# Side-chain changes in a minibinder against a clostridial glucoside PTS component

The surface that the binder covered on the glucoside-specific EIICBA component of the Clostridium PTS system had two parts. In one, a short helix and its flanking loops placed acidic side chains and a lysine beside a patch of valine and leucine. In the other, a strand ran into a glutamine-bearing loop near a glutamate.

Target sequence: MSCENNIVVKSPMDGKVIDISEVRDEVFAKKLVGDGVAVKIKTGEIVSPVNGTVKLILQNKHGIGIETIEGIDILLHINTENFQDNIKHFHPVVKEGDSVKIGDDIMKIDEKILEKEELVACVVVSNMSMVKGIEKSIDGDVSKEDTIFKIVI

Starting minibinder, 88 residues: RPVTKRDAERIAKKRGVKKVKDVGFADDEDKVIVVILLDDVSKEEFEEAEERAEKVKKELERLVKERGLNKKVRVYLMNFRGVLVRIQ

In silico complex, binder last:
Amino acid sequence: MSCENNIVVKSPMDGKVIDISEVRDEVFAKKLVGDGVAVKIKTGEIVSPVNGTVKLILQNKHGIGIETIEGIDILLHINTENFQDNIKHFHPVVKEGDSVKIGDDIMKIDEKILEKEELVACVVVSNMSMVKGIEKSIDGDVSKEDTIFKIVI
Amino acid sequence: RPVTKRDAERIAKKRGVKKVKDVGFADDEDKVIVVILLDDVSKEEFEEAEERAEKVKKELERLVKERGLNKKVRVYLMNFRGVLVRIQ
């Protein structure tokens, strides 16, 4: 088995996987940030989808970028219709520079907002020029650490 | 002749948008969507880039009109930290 060709990306939360093209935010839906999948979020415990290093925490705390050892950048971006009111509900539990493994806690989302708003997490490769492609697993319901796509390098 | 990613890249460069990491491009039936992705920039650099991106949008609108395309132009500016602004 060759290890050098594929990176497995796991679901960061319990939810429902949809193709990235189905999200409401056209910037993500048109793959202008990158290609991947989205997960309709069911629970506020967010875990790392890959092994790597936390490279950035987004300014409004609605997302985390993780770089794999292969140099692949994975962006987890929580899409909400009202960022200004909702940023207080996103609580990263890691810092830039931290090493993470699949399943490590990286963020908590207050359960209160999940009851009021359907949140979608976009999980994308943000440097698609570094990869040959991705193989998506869009099977509907997922649990944390189920495979959602594989990166072909 | 449709507007392309290369047109958007050329216009962003021509209008002096600095620290451009990438230009995202999509062409829908009714609109052209451009995302100018910046590398890590200061707040002041982002504000300057916003002013430049307004000129990029206007030039893209002129190009769409010159080519006889009935399309709207949407331009977004995004920094490395995930701040996303739609250019008016």

All structures and effects described here were computational predictions, and none was verified by experiment. Each design was made from, and compared with, the best design up to that point, called the template. Residues belong to the binder unless assigned to the target.

## Tyr76→Arg

Tyr76→Arg, in the third strand, was predicted to diminish binding. The tyrosine had hydrogen-bonded to target Glu26 and rested against both that residue and target Val27. Arginine could in principle pair with a glutamate, but this design could not be placed reliably on the target, so the value of the ring and its hydroxyl remained an inference.

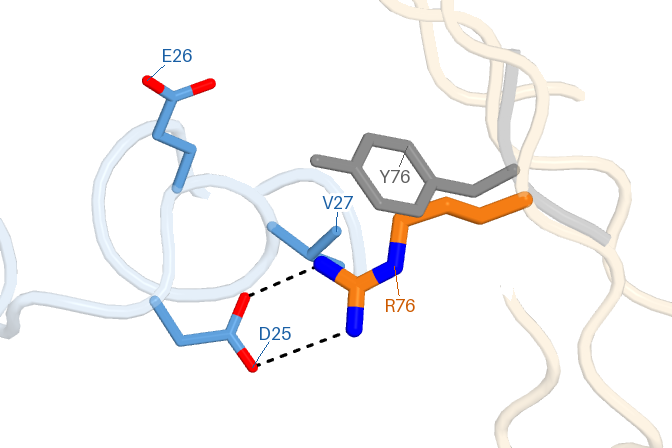
Tyr76→Arg beside target Asp25, Glu26 and Val27, with the old side chain in gray, the new one in orange and target residues in blue. In every panel, a dashed line is a polar contact in that particular model; the text follows the consensus of the predictions, so the two can differ.

## Asp28→Gln

Predicted affinity fell sharply with Asp28→Gln in the first strand. The aspartate had formed a salt bridge with target Lys30, which a neutral amide cannot do. Loss of the charge was a plausible cause, although the modelled arrangement was too uncertain to show what glutamine did instead.

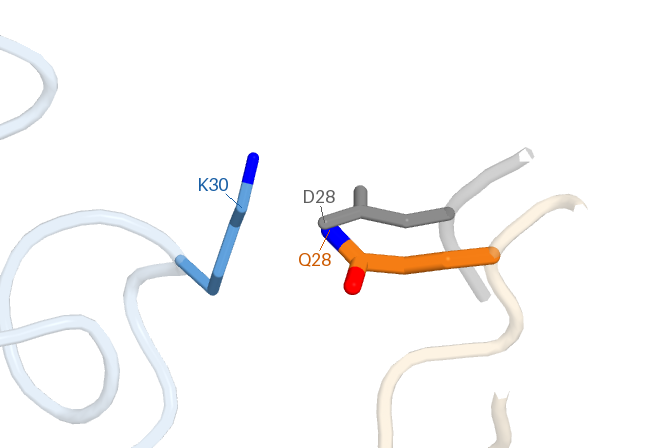
Asp28→Gln next to target Lys30.

## Asp28→Glu

Asp28→Glu left predicted binding about the same. Glutamate kept the salt bridge and lay against target Lys30, while Ala26 lost its contact with that lysine. Since glutamate and glutamine are similar in size, the comparison suggested that charge mattered more than length. The template retained aspartate.

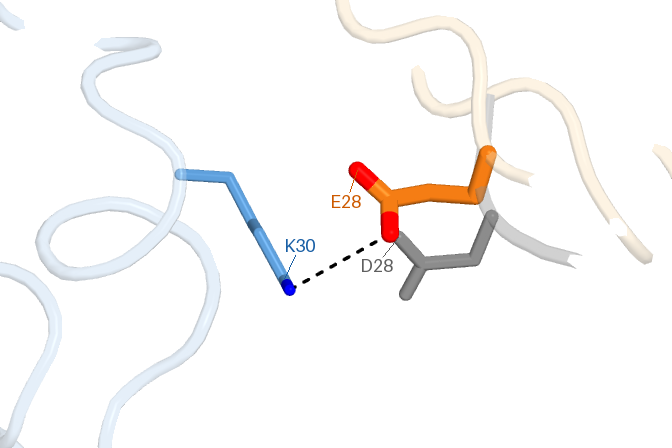
Asp28→Glu with target Lys30.

## Ile33→Tyr

In the second strand, Ile33→Tyr was predicted to boost binding, and this design became the template. Tyrosine touched the same target residues as isoleucine, namely Glu26, Lys30 and Leu32, but its broad ring may have covered their nonpolar portions more fully. Elsewhere, Arg81 gained a hydrogen bond to the backbone of target Ile57, and Arg74 lost its packing against target Glu26.

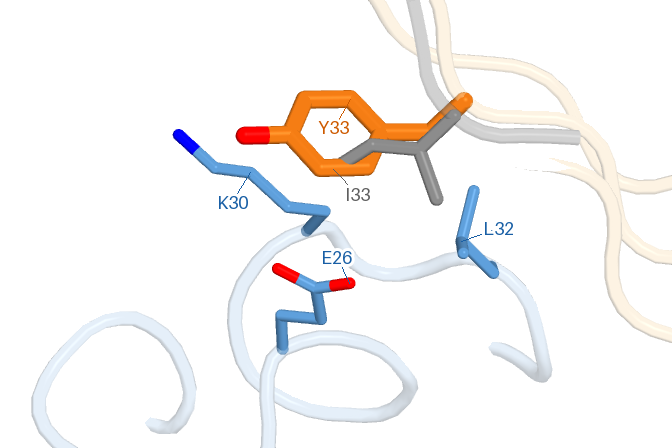
Ile33→Tyr among target Glu26, Lys30 and Leu32.

## Val35→Leu

With Val35→Leu, also in the second strand, predicted affinity rose markedly. Valine had reached only target Leu32 in the template, whereas leucine also met target Val33, a contact that Met78 gave up. The extra carbon probably let the side chain fill this hydrophobic patch more snugly. Leu35 joined Tyr33 in the template.

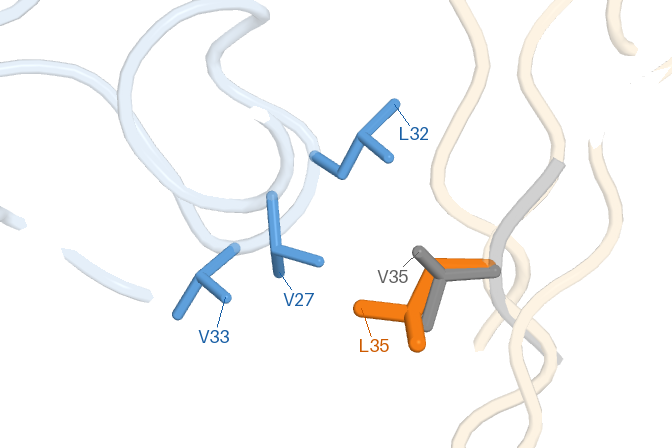
Val35→Leu facing target Val27, Leu32 and Val33.

## Arg74→Asn

The third-strand change Arg74→Asn made little difference to predicted affinity and was not kept. A hydrogen bond to target Glu26 replaced the salt bridge with the same residue, so a neutral polar partner appeared sufficient here.

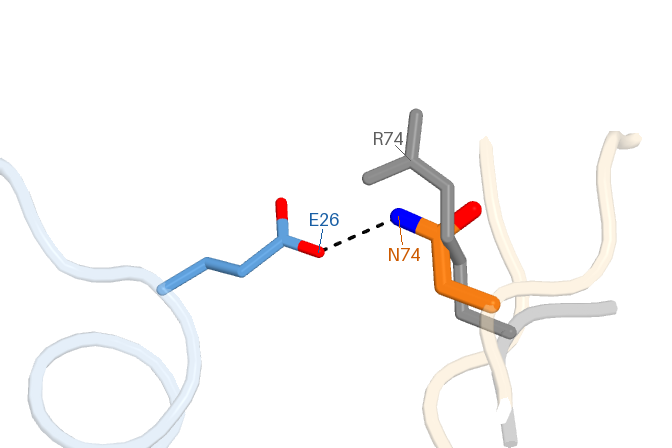
Arg74→Asn beside target Glu26.

## Tyr33→His

Predicted affinity fell with Tyr33→His, and tyrosine stayed. Histidine still touched target Glu26, Lys30 and Leu32, but Tyr76 no longer lay against target Glu26. The smaller, more polar ring was presumably a poorer cover for the leucine and for the carbon chains of the two charged residues.

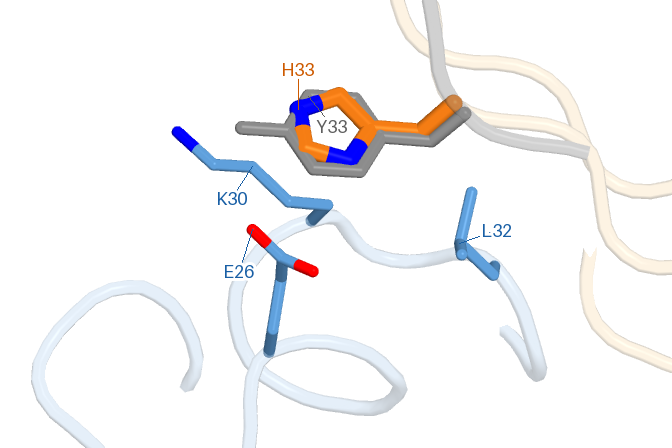
Tyr33→His with target Glu26, Lys30 and Leu32.

## Val83→Leu

Val83→Leu, in the fourth strand, had no appreciable effect on predicted binding. Either side chain only grazed target Gln59, so the added bulk seemed to find nothing more to engage. The template was unchanged.

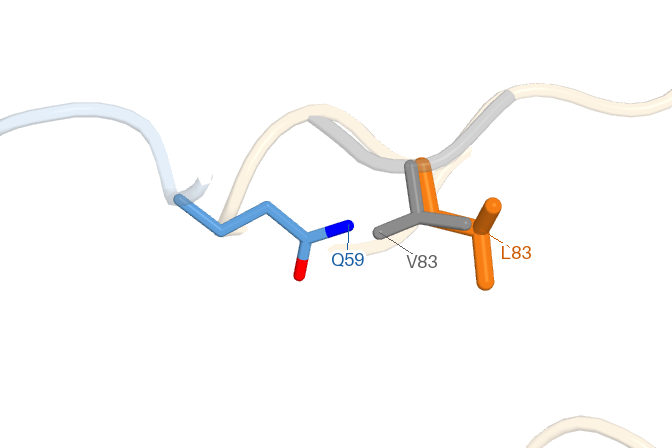
Val83→Leu near target Gln59.

## Phe80→Tyr and Leu84→Arg

Together, Phe80→Tyr in a loop and Leu84→Arg in the fourth strand were predicted to boost binding, and both entered the template. Tyrosine leaned on target Leu56 as phenylalanine had. Leu84 had scarcely reached target Val27, whereas arginine lay against it and formed a salt bridge with target Asp25. Arginine's long carbon chain and charged tip suit such a mixed surface, but this design could not apportion the gain between the changes.

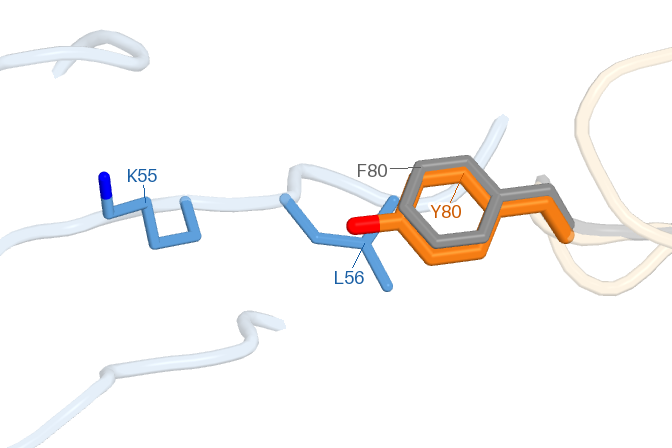
Phe80→Tyr beside target Lys55 and Leu56.

## Asp28→Trp and Arg74→Gly

Combining Asp28→Trp with Arg74→Gly lowered predicted affinity, and neither was kept. Tryptophan touched target Lys30 but could not preserve the salt bridge, while glycine gave up both the packing and the ion pair with target Glu26. Either loss could have contributed, as could the poor fit of glycine to a strand.

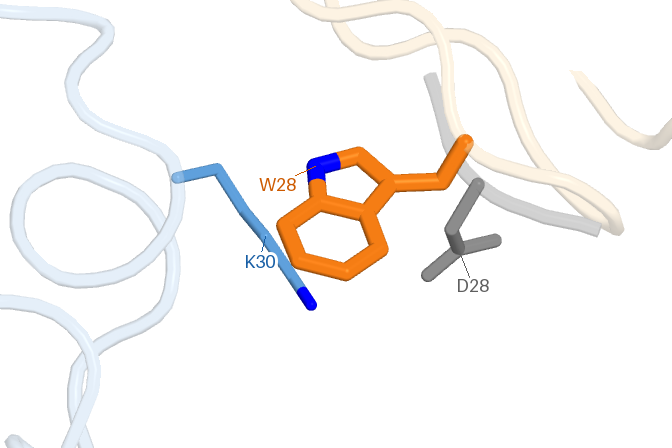
Asp28→Trp next to target Lys30.

## Leu35→Phe and Arg74→Asn

The pair Leu35→Phe and Arg74→Asn was predicted to diminish binding and was set aside. Phenylalanine kept the contacts with target Leu32 and Val33 and added target Val27. Asn74 again exchanged the salt bridge for a hydrogen bond to target Glu26, which now also paired with the binder's Lys31. These contacts did not readily explain the decline. Because Arg74→Asn had been neutral in an earlier template, an overly bulky or rigid ring at position 35 was the likelier cause, though it was not tested alone.

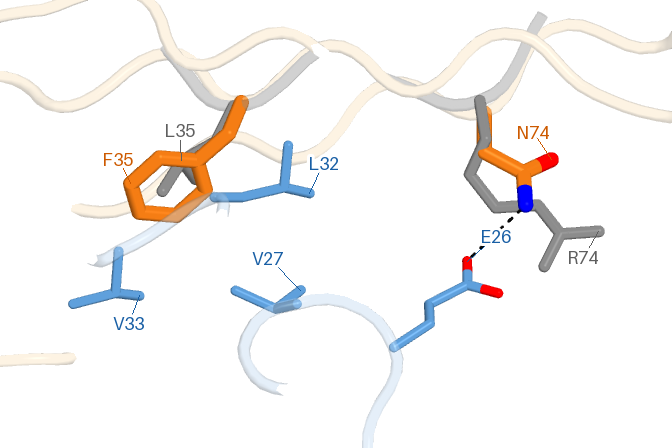
Leu35→Phe and Arg74→Asn with target Glu26, Val27, Leu32 and Val33.

## Tyr33→Ile and Leu35→Val

When Tyr33→Ile and Leu35→Val restored the starting second strand, predicted affinity fell. Isoleucine held on to target Leu32 but lost target Glu26 and Lys30. Valine also stayed on target Leu32, touching target Val27 in place of target Val33. The result agreed with the earlier single changes, and the template kept its larger residues.

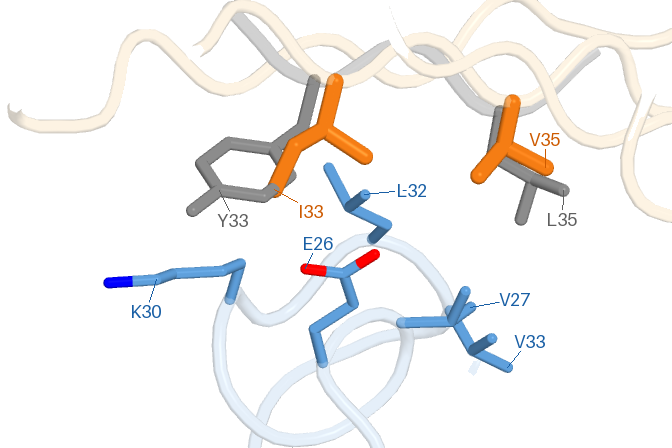
Tyr33→Ile and Leu35→Val opposite target Glu26, Val27, Lys30, Leu32 and Val33.

## Arg74→Tyr and Arg81→Asn

Arg74→Tyr with the loop change Arg81→Asn was predicted to diminish binding, so both arginines stayed. Tyr74 lost the pairing with target Glu26 and found no consistent partner. Arg81 had lain against target Leu56 and Gln59, hydrogen-bonded to the backbone of target Ile57 and formed a salt bridge with target Glu96. Asparagine engaged only target Gln59, keeping the packing and a bond between the two backbones and adding another hydrogen bond. Packing also lapsed between Tyr76 and target Glu26, and between Val83 and target Gln59. The cost of each change could not be separated.

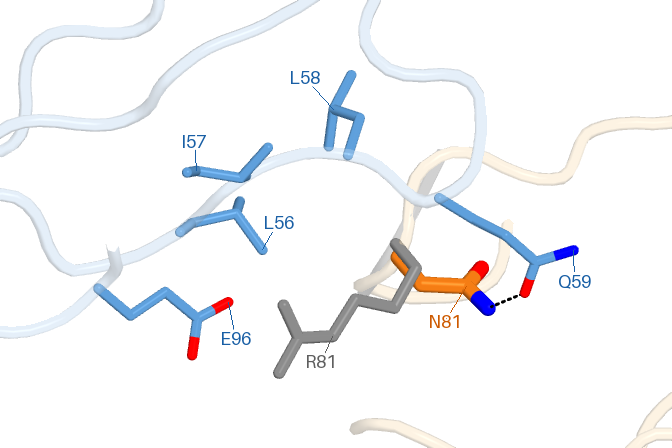
Arg81→Asn with target Leu56, Ile57, Leu58, Gln59 and Glu96.

## Arg81→Met

Arg81→Met lowered predicted affinity and was not adopted. Methionine lay along target Leu56, Leu58 and Gln59 and preserved the backbone-to-backbone bond, but lost the polar links to target Ile57 and Glu96. Val83 also parted from target Gln59. Nonpolar contact apparently could not stand in for arginine's charged, hydrogen-bonding tip.

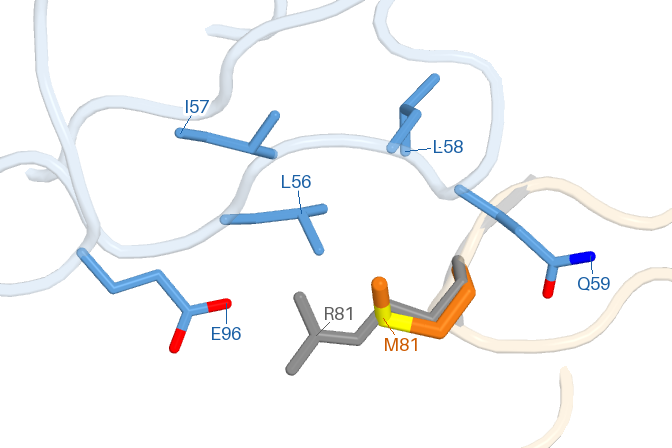
Arg81→Met among target Leu56, Ile57, Leu58, Gln59 and Glu96.

## Gly24→Ala and Tyr80→Phe

Predicted binding held steady with Gly24→Ala, in the first strand, and Tyr80→Phe, and neither was carried forward. Alanine firmed up a marginal contact with target Leu32, and phenylalanine remained on target Leu56. Unless the changes offset each other, the Tyr80 hydroxyl added little, which would point to Arg84 as the source of the earlier joint gain.

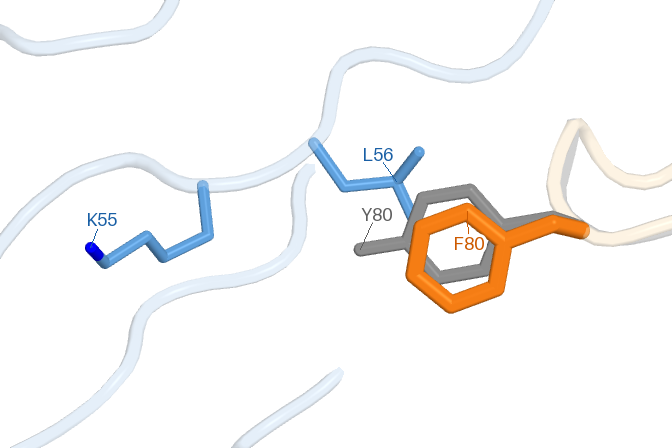
Tyr80→Phe near target Lys55 and Leu56.

## Arg81→Ile

With Arg81→Ile, predicted affinity fell, leaving the template as it was. Isoleucine retained the backbone bond and packing with target Gln59 but lost target Leu56, Ile57 and Glu96, and Val83 again lost its contact. The backbone bond had survived every replacement here, so arginine's advantage probably lay in the reach and charge of its side chain.

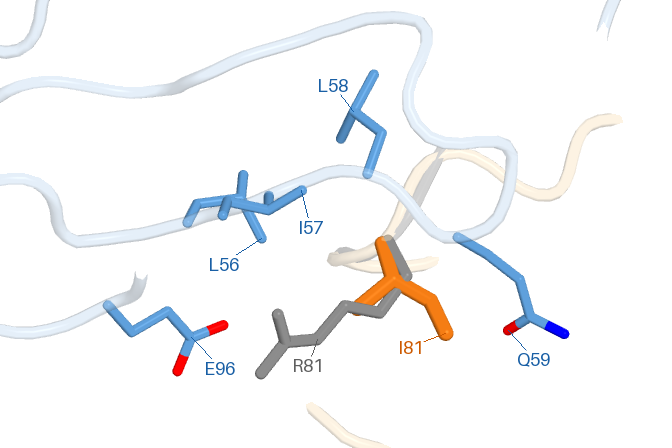
Arg81→Ile beside target Leu56, Ile57, Leu58, Gln59 and Glu96.

## Phe25→Tyr and Val83→Leu

Phe25→Tyr, in the first strand, and Val83→Leu together left predicted affinity essentially unchanged and were not retained. Either ring at position 25 merely brushed target Leu32, and leucine touched target Gln59 more lightly than valine had. Both positions appeared peripheral.

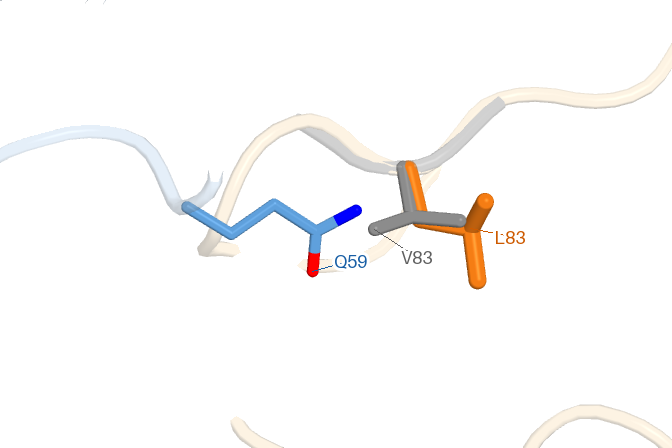
Val83→Leu with target Gln59.

## Met78→Leu

Met78→Leu, in the third strand, was predicted to leave binding much as it was, and methionine stayed. Its faint contact with target Val33 disappeared, as did the packing of Arg81 and Val83 against target Gln59, suggesting that these contacts contributed little.

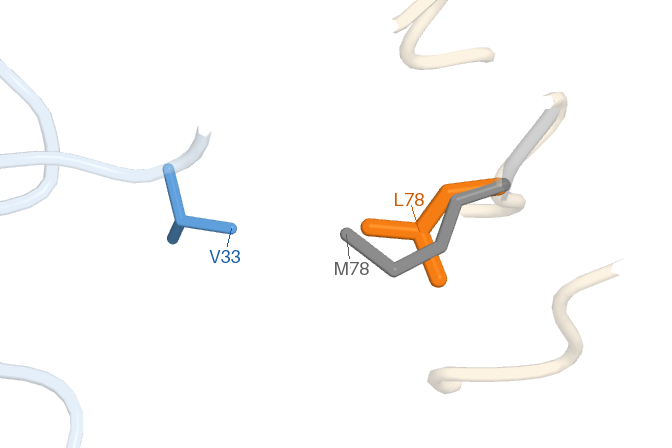
Met78→Leu near target Val33.

## The highest-ranked design and the preferences of the target

The best design in the series carried Ile33→Tyr, Val35→Leu, Phe80→Tyr and Leu84→Arg. Its predicted binding was far stronger than that of the start, and its interface was modelled with confidence.

Final sequence: RPVTKRDAERIAKKRGVKKVKDVGFADDEDKVYVLILLDDVSKEEFEEAEERAEKVKKELERLVKERGLNKKVRVYLMNYRGVRVRIQ

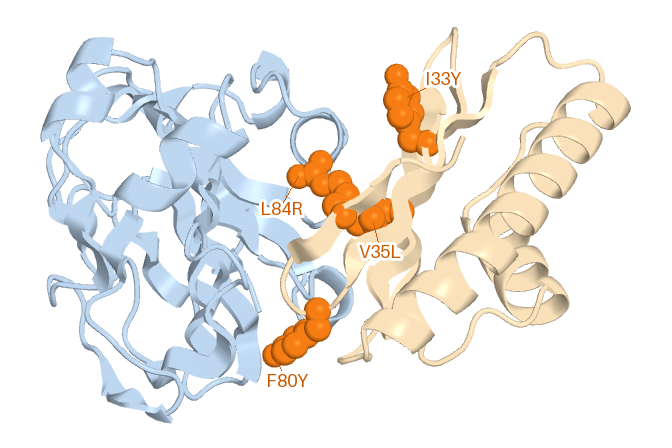
The whole final complex, with the target in pale blue, the binder in pale orange and the side chains that differ from the start as orange spheres.

Over the target's helix and hydrophobic patch, the predictions favored a large aromatic residue, tyrosine, at binder position 33, a medium aliphatic one, leucine, at 35, and tyrosine over arginine at 76. Around these they favored complementary charges: an acid at 28 for target Lys30, arginine at 81 for target Glu96 and the target Ile57 backbone, and probably arginine at 84 for target Asp25. Position 74 accepted arginine or asparagine opposite target Glu26, position 80 appeared to accept phenylalanine or tyrosine, and 24, 25, 78 and 83 tolerated the conservative changes tried.

The predictions disfavored removing the charge at 28 or 81, placing isoleucine or histidine at 33, and shortening 35 to valine. Phenylalanine at 35 and glycine or tyrosine at 74 also appeared in designs with lower predicted affinity, though only alongside other changes.